# Interface mutations in a minibinder against a saposin B-type protein

The target is a saposin B-type domain-containing protein from Strongyloidea.

Target sequence: MQTLLTTISSILLALSSAQKDGMMCSFCMTIVANTQDAYGPAIENTTDLELLRYFQKECPRYAVKSTMLAGECEYLVSEHPLVFFRDLRTGKSPLDTCMDCGSC

Starting binder sequence: NEIEELKEEMKALILLYQILEAIEAILDALEEDLNEWIDENEGDGGEAEAKKALVSKIINPLKEIVKELQKIVAARYDAVRRRKSRLEQ

Predicted complex (target, then binder):
């Protein structure tokens, strides 16, 4: 009973915000933040090939949480690789990176 | 204009996907509450068996249907987004 009530309340809050075009922006920022956490400062020294191999492994793992999150990951790498990898290496914020890629 | 139509379809697919996630979350919560009741009442064989059957024969198959619909919607969204990206080049 209590679990169902708290879940319904959370869904109502989430649906009230679902009218905004923010879900893919949030997914992109999550992907950027996780990548920054995984590499730390070493990301500055990565090549495009190294990042491509990283995302070939990581993008499928996102599908455990959400099919569309994994889809956003693959989209960034396949449709905006140069901008995406450049902004990762130069340390741009998740928001700025995702604005440059068009997800925000 | 085709790009604007694709944008509107993407918005609708995002909403549909979020609705499917909400339905899955409701089914997860219902299953969790039923399992908690079952664990607290292990000695009540008839009602516990009915609740176990509800979970295994109705809730879990519904969750699988919702997961398959999520995959279909995500695949359509990806196709529409890629078409829009190609038209914008």
């Amino acid at each position: 009973m209590q679990t169902l009530l708290t879940t319904i309340s959370s869904i109502l809050l989430a649906l009230s915000s679902a009218q905004k075009d923010g879900m893919m922006c949030s997914f992109c920022m999550t992907i950027v933040a996780n990548t920054q956490d995984a590499y730390g400062p070493a990301i500055e020294n990565t090549t495009d090939l190294e990042l491509l191999r990283y995302f070939q492994k990581e993008c499928p793992r996102y599908a455990v949480k959400s099919t569309m999150l994994a889809g956003e990951c693959e989209y960034l790498v396949s449709e905006h690789p140069l901008v995406f990898f450049r902004d990762l290496r130069t340390g741009k914020s998740p928001l700025d990176t995702c604005m440059d890629c068009g997800s925000c | 204009n085709e790009i604007e139509e694709l944008k509107e379809e993407m918005k609708a697919l995002i909403l549909l996907y979020q609705i499917l996630e909400a339905i899955e979350a409701i089914l997860d919560a219902l299953e969790e509450d039923l399992n908690e009741w079952i664990d607290e009442n292990e000695g009540d064989g008839g009602e516990a068996e009915a609740k176990k059957a509800l979970v295994s024969k109705i809730i879990n198959p519904l969750k699988e249907i919702v997961k398959e619909l999520q995959k279909i919607v995500a695949a359509r969204y990806d196709a529409v987004r890629r078409r829009k990206s190609r038209l914008e080049q």

All structures and binding outcomes here are predictions, with no experimental measurement behind them.

## Side chains along binder helix 1

The first candidate combines the binder mutations Y17V and D33Y and ranks lower than the starting design, which remains the reference. Both lie in helix 1, where one trades an aromatic ring for a small branched side chain and the other replaces an acid with a ring. Neither design is placed reliably on the target, so contacts cannot explain the drop.

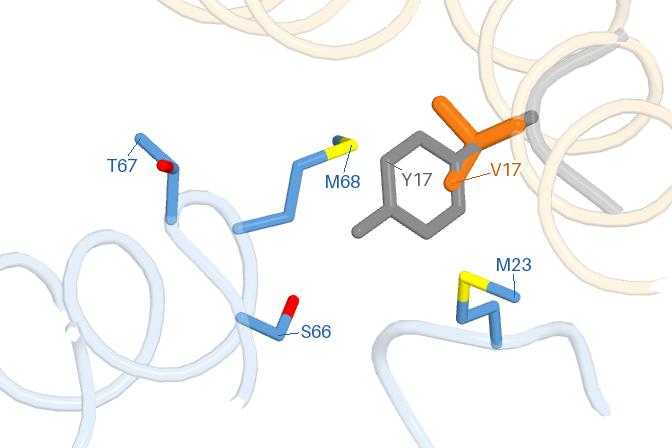
Binder mutation Y17V with target M23, S66, T67 and M68, showing the old side chain in gray, the new one in orange and target residues in blue. Dashes in these pictures mark polar contacts in a single prediction; only those that persist from model to model count as bonds in the text.

With Y17R alone, predicted affinity falls. The binding geometry is still uncertain, but this single change suggests that a flexible, positively charged side chain suits position 17 less well than tyrosine.

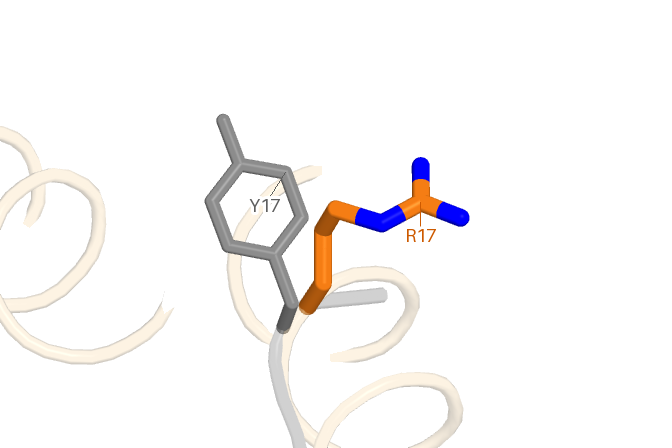
Y17R, with the old binder overlaid on the new pose and no target residue near enough to draw.

L15M, also in helix 1, leaves the ranking about the same and is not kept. Methionine preserves the hydrophobic character of leucine while adding flexibility, and neither version yields a dependable model of the complex.

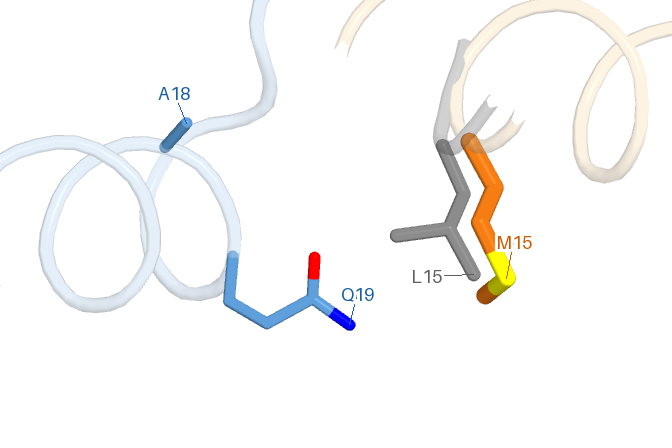
L15M with target A18 and Q19.

L15F is predicted to be harmless but brings no gain, so leucine stays. The larger aromatic ring leaves the placement of the binder unresolved, and the calculation makes little distinction among these hydrophobic residues at position 15.

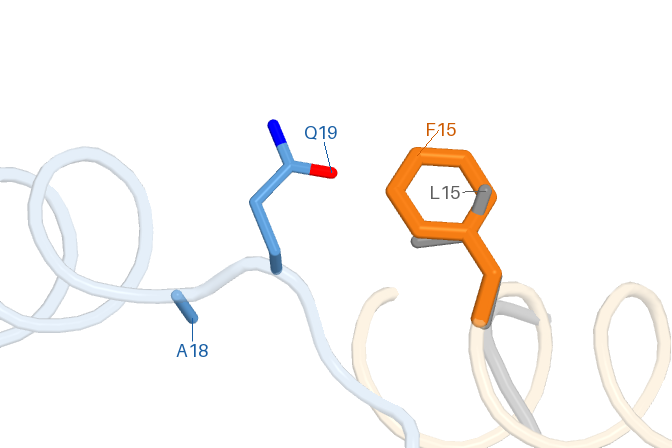
L15F with target A18 and Q19.

The pair K11Y and A29Y is disfavored by the calculation. It puts bulky rings on helix 1 in place of a positive charge and a small methyl group. Without a trustworthy structure or separate tests, the loss cannot be assigned to either mutation.

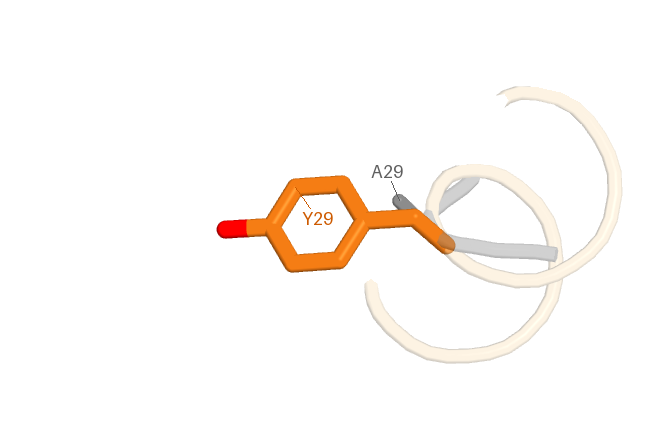
A29Y, with the old binder overlaid on the new pose and no target residue within drawing range.

K11E ranks higher and becomes the reference. With this charge reversal in helix 1, the binder takes up a defined position on the target. The local contacts do not explain the gain, because binder E11 lies near target D21, where like charges would be expected to repel.

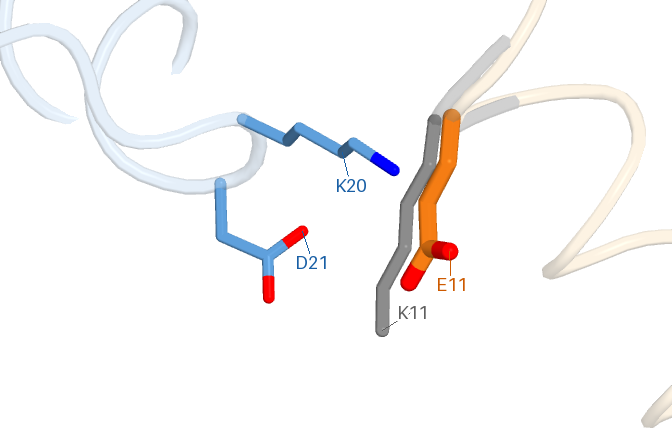
K11E with target K20 and D21.

## The contact face of binder helix 2

Adding A74Q and Y77W to the new reference makes predicted affinity fall sharply. In the reference, binder A74 rests against target T67, and binder Y77 lies against target M24 and M68, whose flexible, nonpolar side chains suit an aromatic partner. The candidate has no well-defined binding mode. Both mutations add bulk, so crowding is plausible, although either could be responsible.

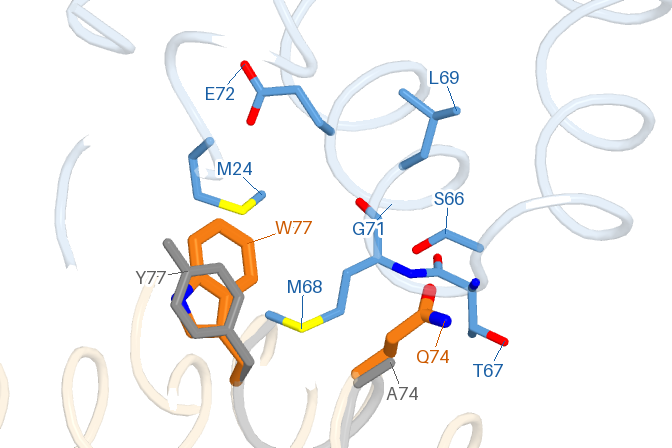
Y77W and A74Q overlaid on the earlier pose, with target M24, S66, T67, M68, L69, G71 and E72.

D33I with R81F ranks far lower. On helix 1, binder D33 touches target M1 and hydrogen-bonds to target T3 and the backbone of M1 and L4. On helix 2, binder R81 forms a salt bridge with target E72 and leans on target Y75. The hydrophobic replacements can supply neither the hydrogen bonds nor the charge, which may be why the complex is no longer modelled reliably.

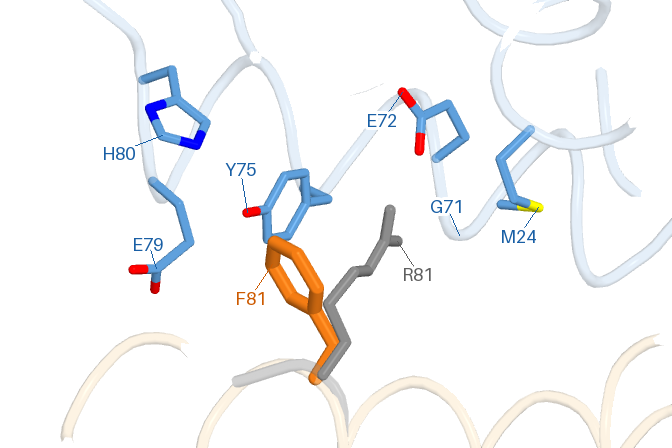
R81F overlaid on the earlier pose, with target M24, G71, E72, Y75, E79 and H80.

The single mutation S85L is predicted to be very harmful. Binder S85, near the end of helix 2, only grazes target Y75 and E79, yet with leucine the whole placement becomes uncertain. Such light contacts do not account for so large an effect, though a bigger nonpolar group may fit poorly beside the target's glutamate.

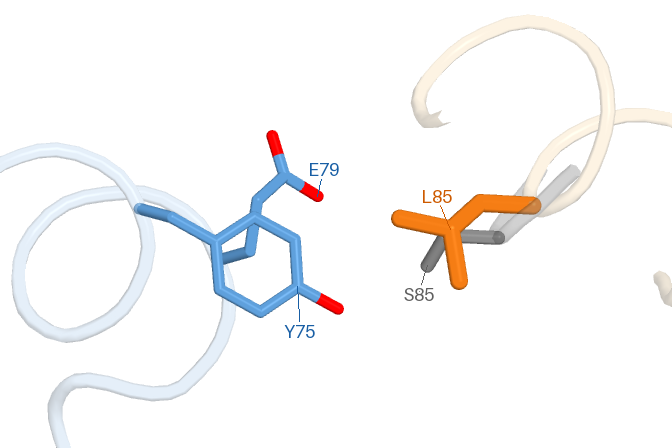
S85L overlaid on the earlier pose, with target Y75 and E79.

The calculation strongly disfavors R81K on this reference. Lysine keeps the positive charge, but the model no longer shows with any certainty whether it reaches target E72 and Y75 as arginine does. In this background, the interface may depend on the longer reach or broader hydrogen-bonding group of arginine.

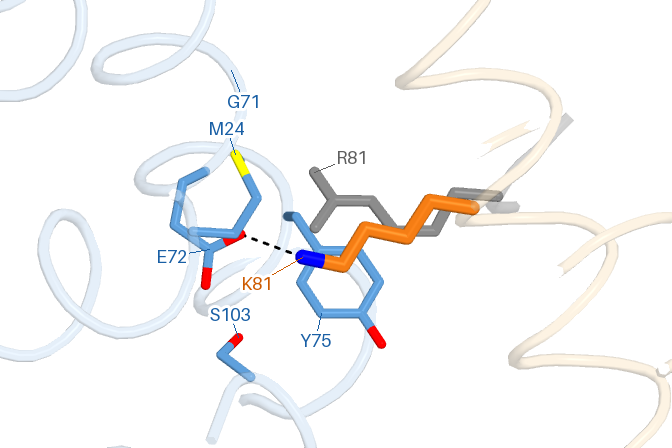
R81K with target M24, G71, E72, Y75 and S103.

## Binder helix 1 around positions 14 and 17

A candidate carrying I14Y and S85L ranks far below the reference. Binder I14 ordinarily makes a hydrophobic contact with target M23, while binder S85 skims target Y75 and E79. The new contacts cannot be read with confidence. Since S85L already causes a large drop alone, the result says little about tyrosine at position 14.

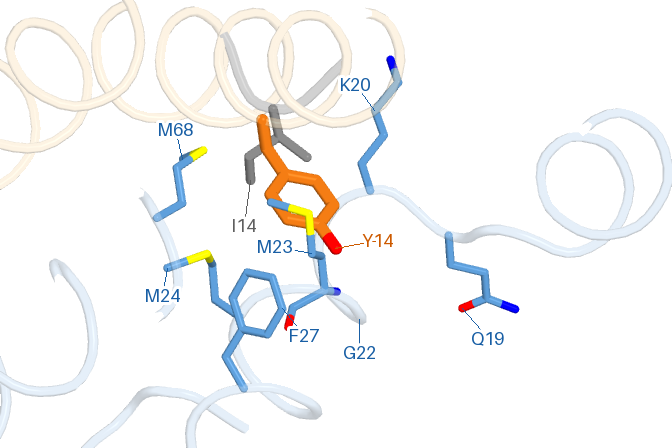
I14Y overlaid on the earlier pose, with target Q19, K20, G22, M23, M24, F27 and M68.

When I14Y is paired with Y17H, predicted affinity falls steeply. Binder Y17 hydrogen-bonds to target S66 and the backbone of T67 and M68, and also sits against those last two residues. The shorter histidine may fail to span this site, and tyrosine at position 14 may crowd target M23. The candidate's geometry is too uncertain to distinguish these possibilities.

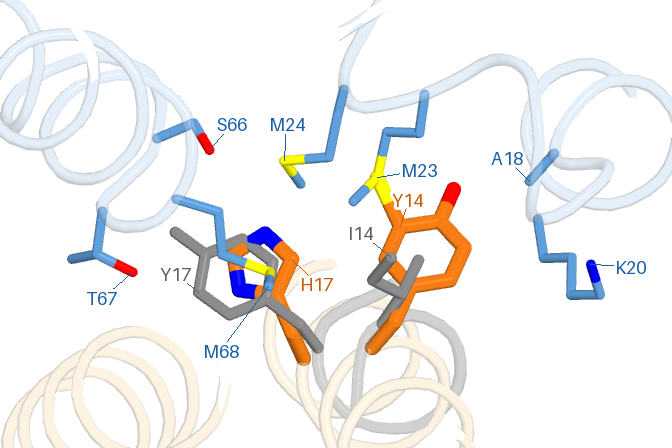
Y17H and I14Y with target A18, K20, M23, M24, S66, T67 and M68.

Y17Q and R82G together are predicted to be highly harmful, and no credible binding arrangement remains. Glutamine can form hydrogen bonds but lacks the ring that binder Y17 lays against target T67 and M68. Glycine removes the side chain through which binder R82 hydrogen-bonds to target S78 and forms a salt bridge with E79, and it may also loosen helix 2. Either change could drive the loss.

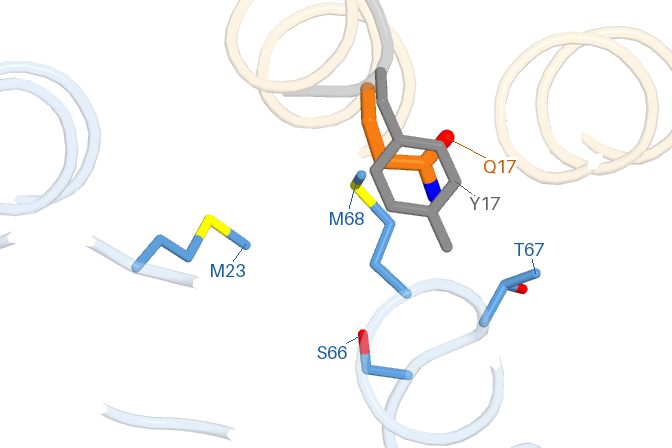
Y17Q with target M23, S66, T67 and M68.

Y17K with D33Y ranks much lower, leaving the K11E design as the reference. The mutations alter separate hydrogen-bonding sites, one facing target S66 to M68 and the other facing the target's N-terminus. The new side chains cannot be located reliably, but a flexible amine and a bulky phenol seem unlikely to reproduce the original interactions.

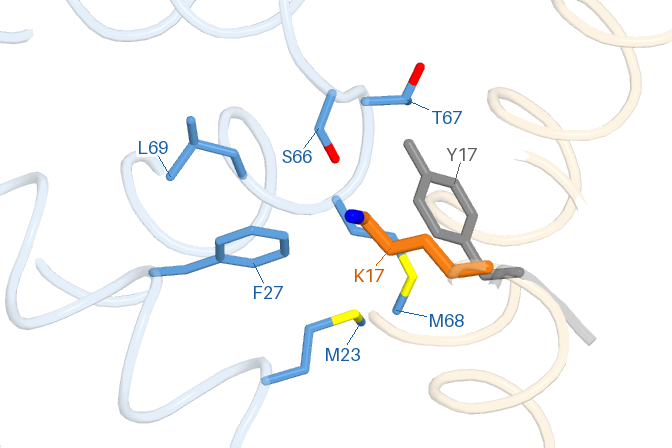
Y17K overlaid on the earlier pose, with target M23, F27, S66, T67, M68 and L69.

## The surface spanning both binder helices

With A25Q and D78F, predicted affinity rises greatly, and both mutations pass into the reference. On helix 1, position 25 only brushes target T7 and I11, whether it is alanine or glutamine. On helix 2, D78 has no persistent target partner, whereas F78 nestles among target M24, M68, G71, E72 and Y75. Elsewhere, binder E21 gains a hydrogen bond to target S66, and binder R82 comes to lie against target Y75.

The methionines and tyrosine offer a largely nonpolar surface, and the glycine leaves room for a ring. Removing the aspartate may also relieve repulsion from target E72. These contacts point toward D78F as the larger contributor, but this remains an inference because neither mutation is tested alone.

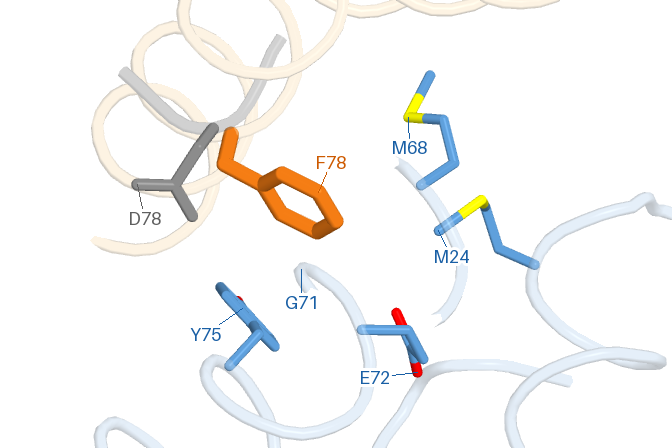
D78F with target M24, M68, G71, E72 and Y75.

L13D ranks about level with this reference and is not adopted. Leucine and aspartate alike make only marginal contact with target M68. Tolerance of so different a side chain suggests that this helix 1 position contributes little to the interface.

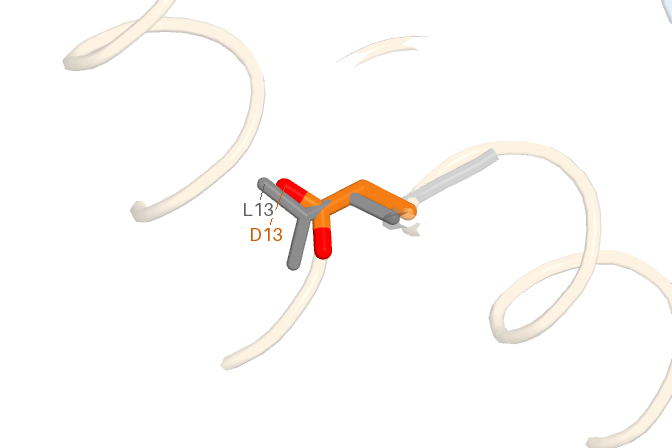
L13D, with no target residue close enough to be shown.

Predicted affinity is essentially unchanged by I26L and L30W, and neither is carried forward. On helix 1, L26 keeps the contact that isoleucine makes with target I11 and also reaches target I8. Binder W30, despite its size, meets target L4 as lightly as leucine does. Binder A74 meanwhile loses its contact with target T67, so the packing appears to shift without net benefit.

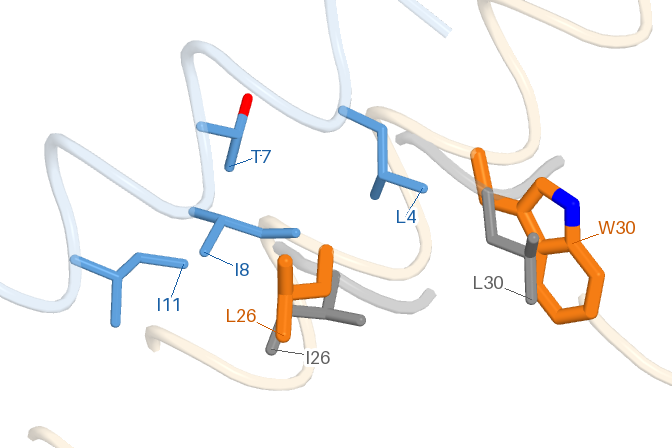
I26L and L30W with target L4, T7, I8 and I11.

The helix 2 pair A74T and R81K is favored by the calculation and becomes the reference. Binder T74 retains the contacts of alanine with target T67 and M68 and adds a hydrogen bond to T67. Binder K81 preserves the interactions that arginine makes in this background: a salt bridge with target E72, contact with Y75 and a hydrogen bond to S103.

Other contacts rearrange as well. Binder I14 reaches target M24, and binder S85 hydrogen-bonds to target H80. Binder Y17 gains a hydrogen bond to target T67 but loses its packing there and its bond to the M68 backbone, while binder E21 loses its bond to target S66.

The threonine hydroxyl is a plausible source of the gain, though the mutations are not separated here. R81K alone is strongly disfavored on the earlier reference, so its effect appears to depend on context, perhaps on support from binder F78 or T74.

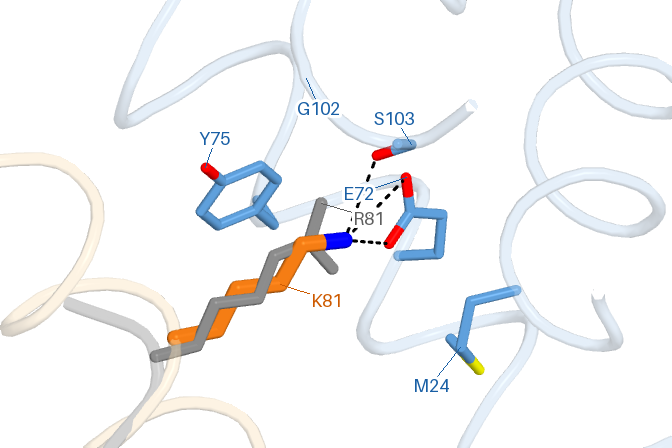
R81K with target M24, E72, Y75, G102 and S103.

## The whole interface

The best design carries K11E, A25Q, A74T, D78F and R81K. It ranks far higher than the starting design, and its interface is predicted with confidence.

Final binder sequence: NEIEELKEEMEALILLYQILEAIEQILDALEEDLNEWIDENEGDGGEAEAKKALVSKIINPLKEIVKELQKIVTARYFAVKRRKSRLEQ

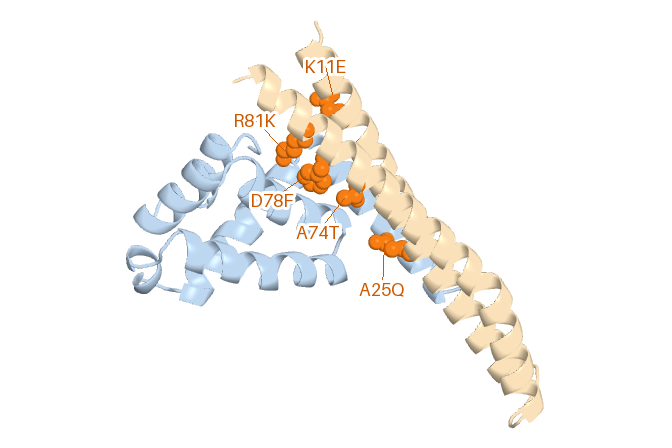
The final complex, with the target in pale blue, the binder in pale orange and side chains that differ from the start as orange spheres.

The predictions favor a binder that covers the target's methionine-rich surface with aromatic and hydrophobic side chains. Binder Y77 and F78 share target M24 and M68, with F78 extending to G71, E72 and Y75, while binder I14 and Q18 cover target M23. Beside this patch, the favored residues combine packing with a hydroxyl group: tyrosine at binder position 17 for target S66 to M68, and a compact threonine at position 74 for target T67.

Polar interactions flank this center. Binder positions 81, 82 and 86 supply positive charges to target E72 and E79, and a small serine at position 85 bonds to target H80. On helix 1, binder D33 hydrogen-bonds to the target's N-terminal residues, with A29 and E32 packed alongside, and binder A22, Q25 and I26 meet target I11. Glutamate is favored over lysine at binder position 11, for reasons the contacts do not reveal.

The calculations argue against leucine at binder position 85, and against lysine at 81 without the accompanying mutations. Every candidate that replaces binder Y17 or D33 also ranks lower, as do those that remove the charge at 81 or 82, put tyrosine at 14 or 29, or combine Q74 with W77, although most of that evidence comes from paired mutations. The substitutions tested at binder positions 13, 15, 26 and 30 make little difference to predicted affinity.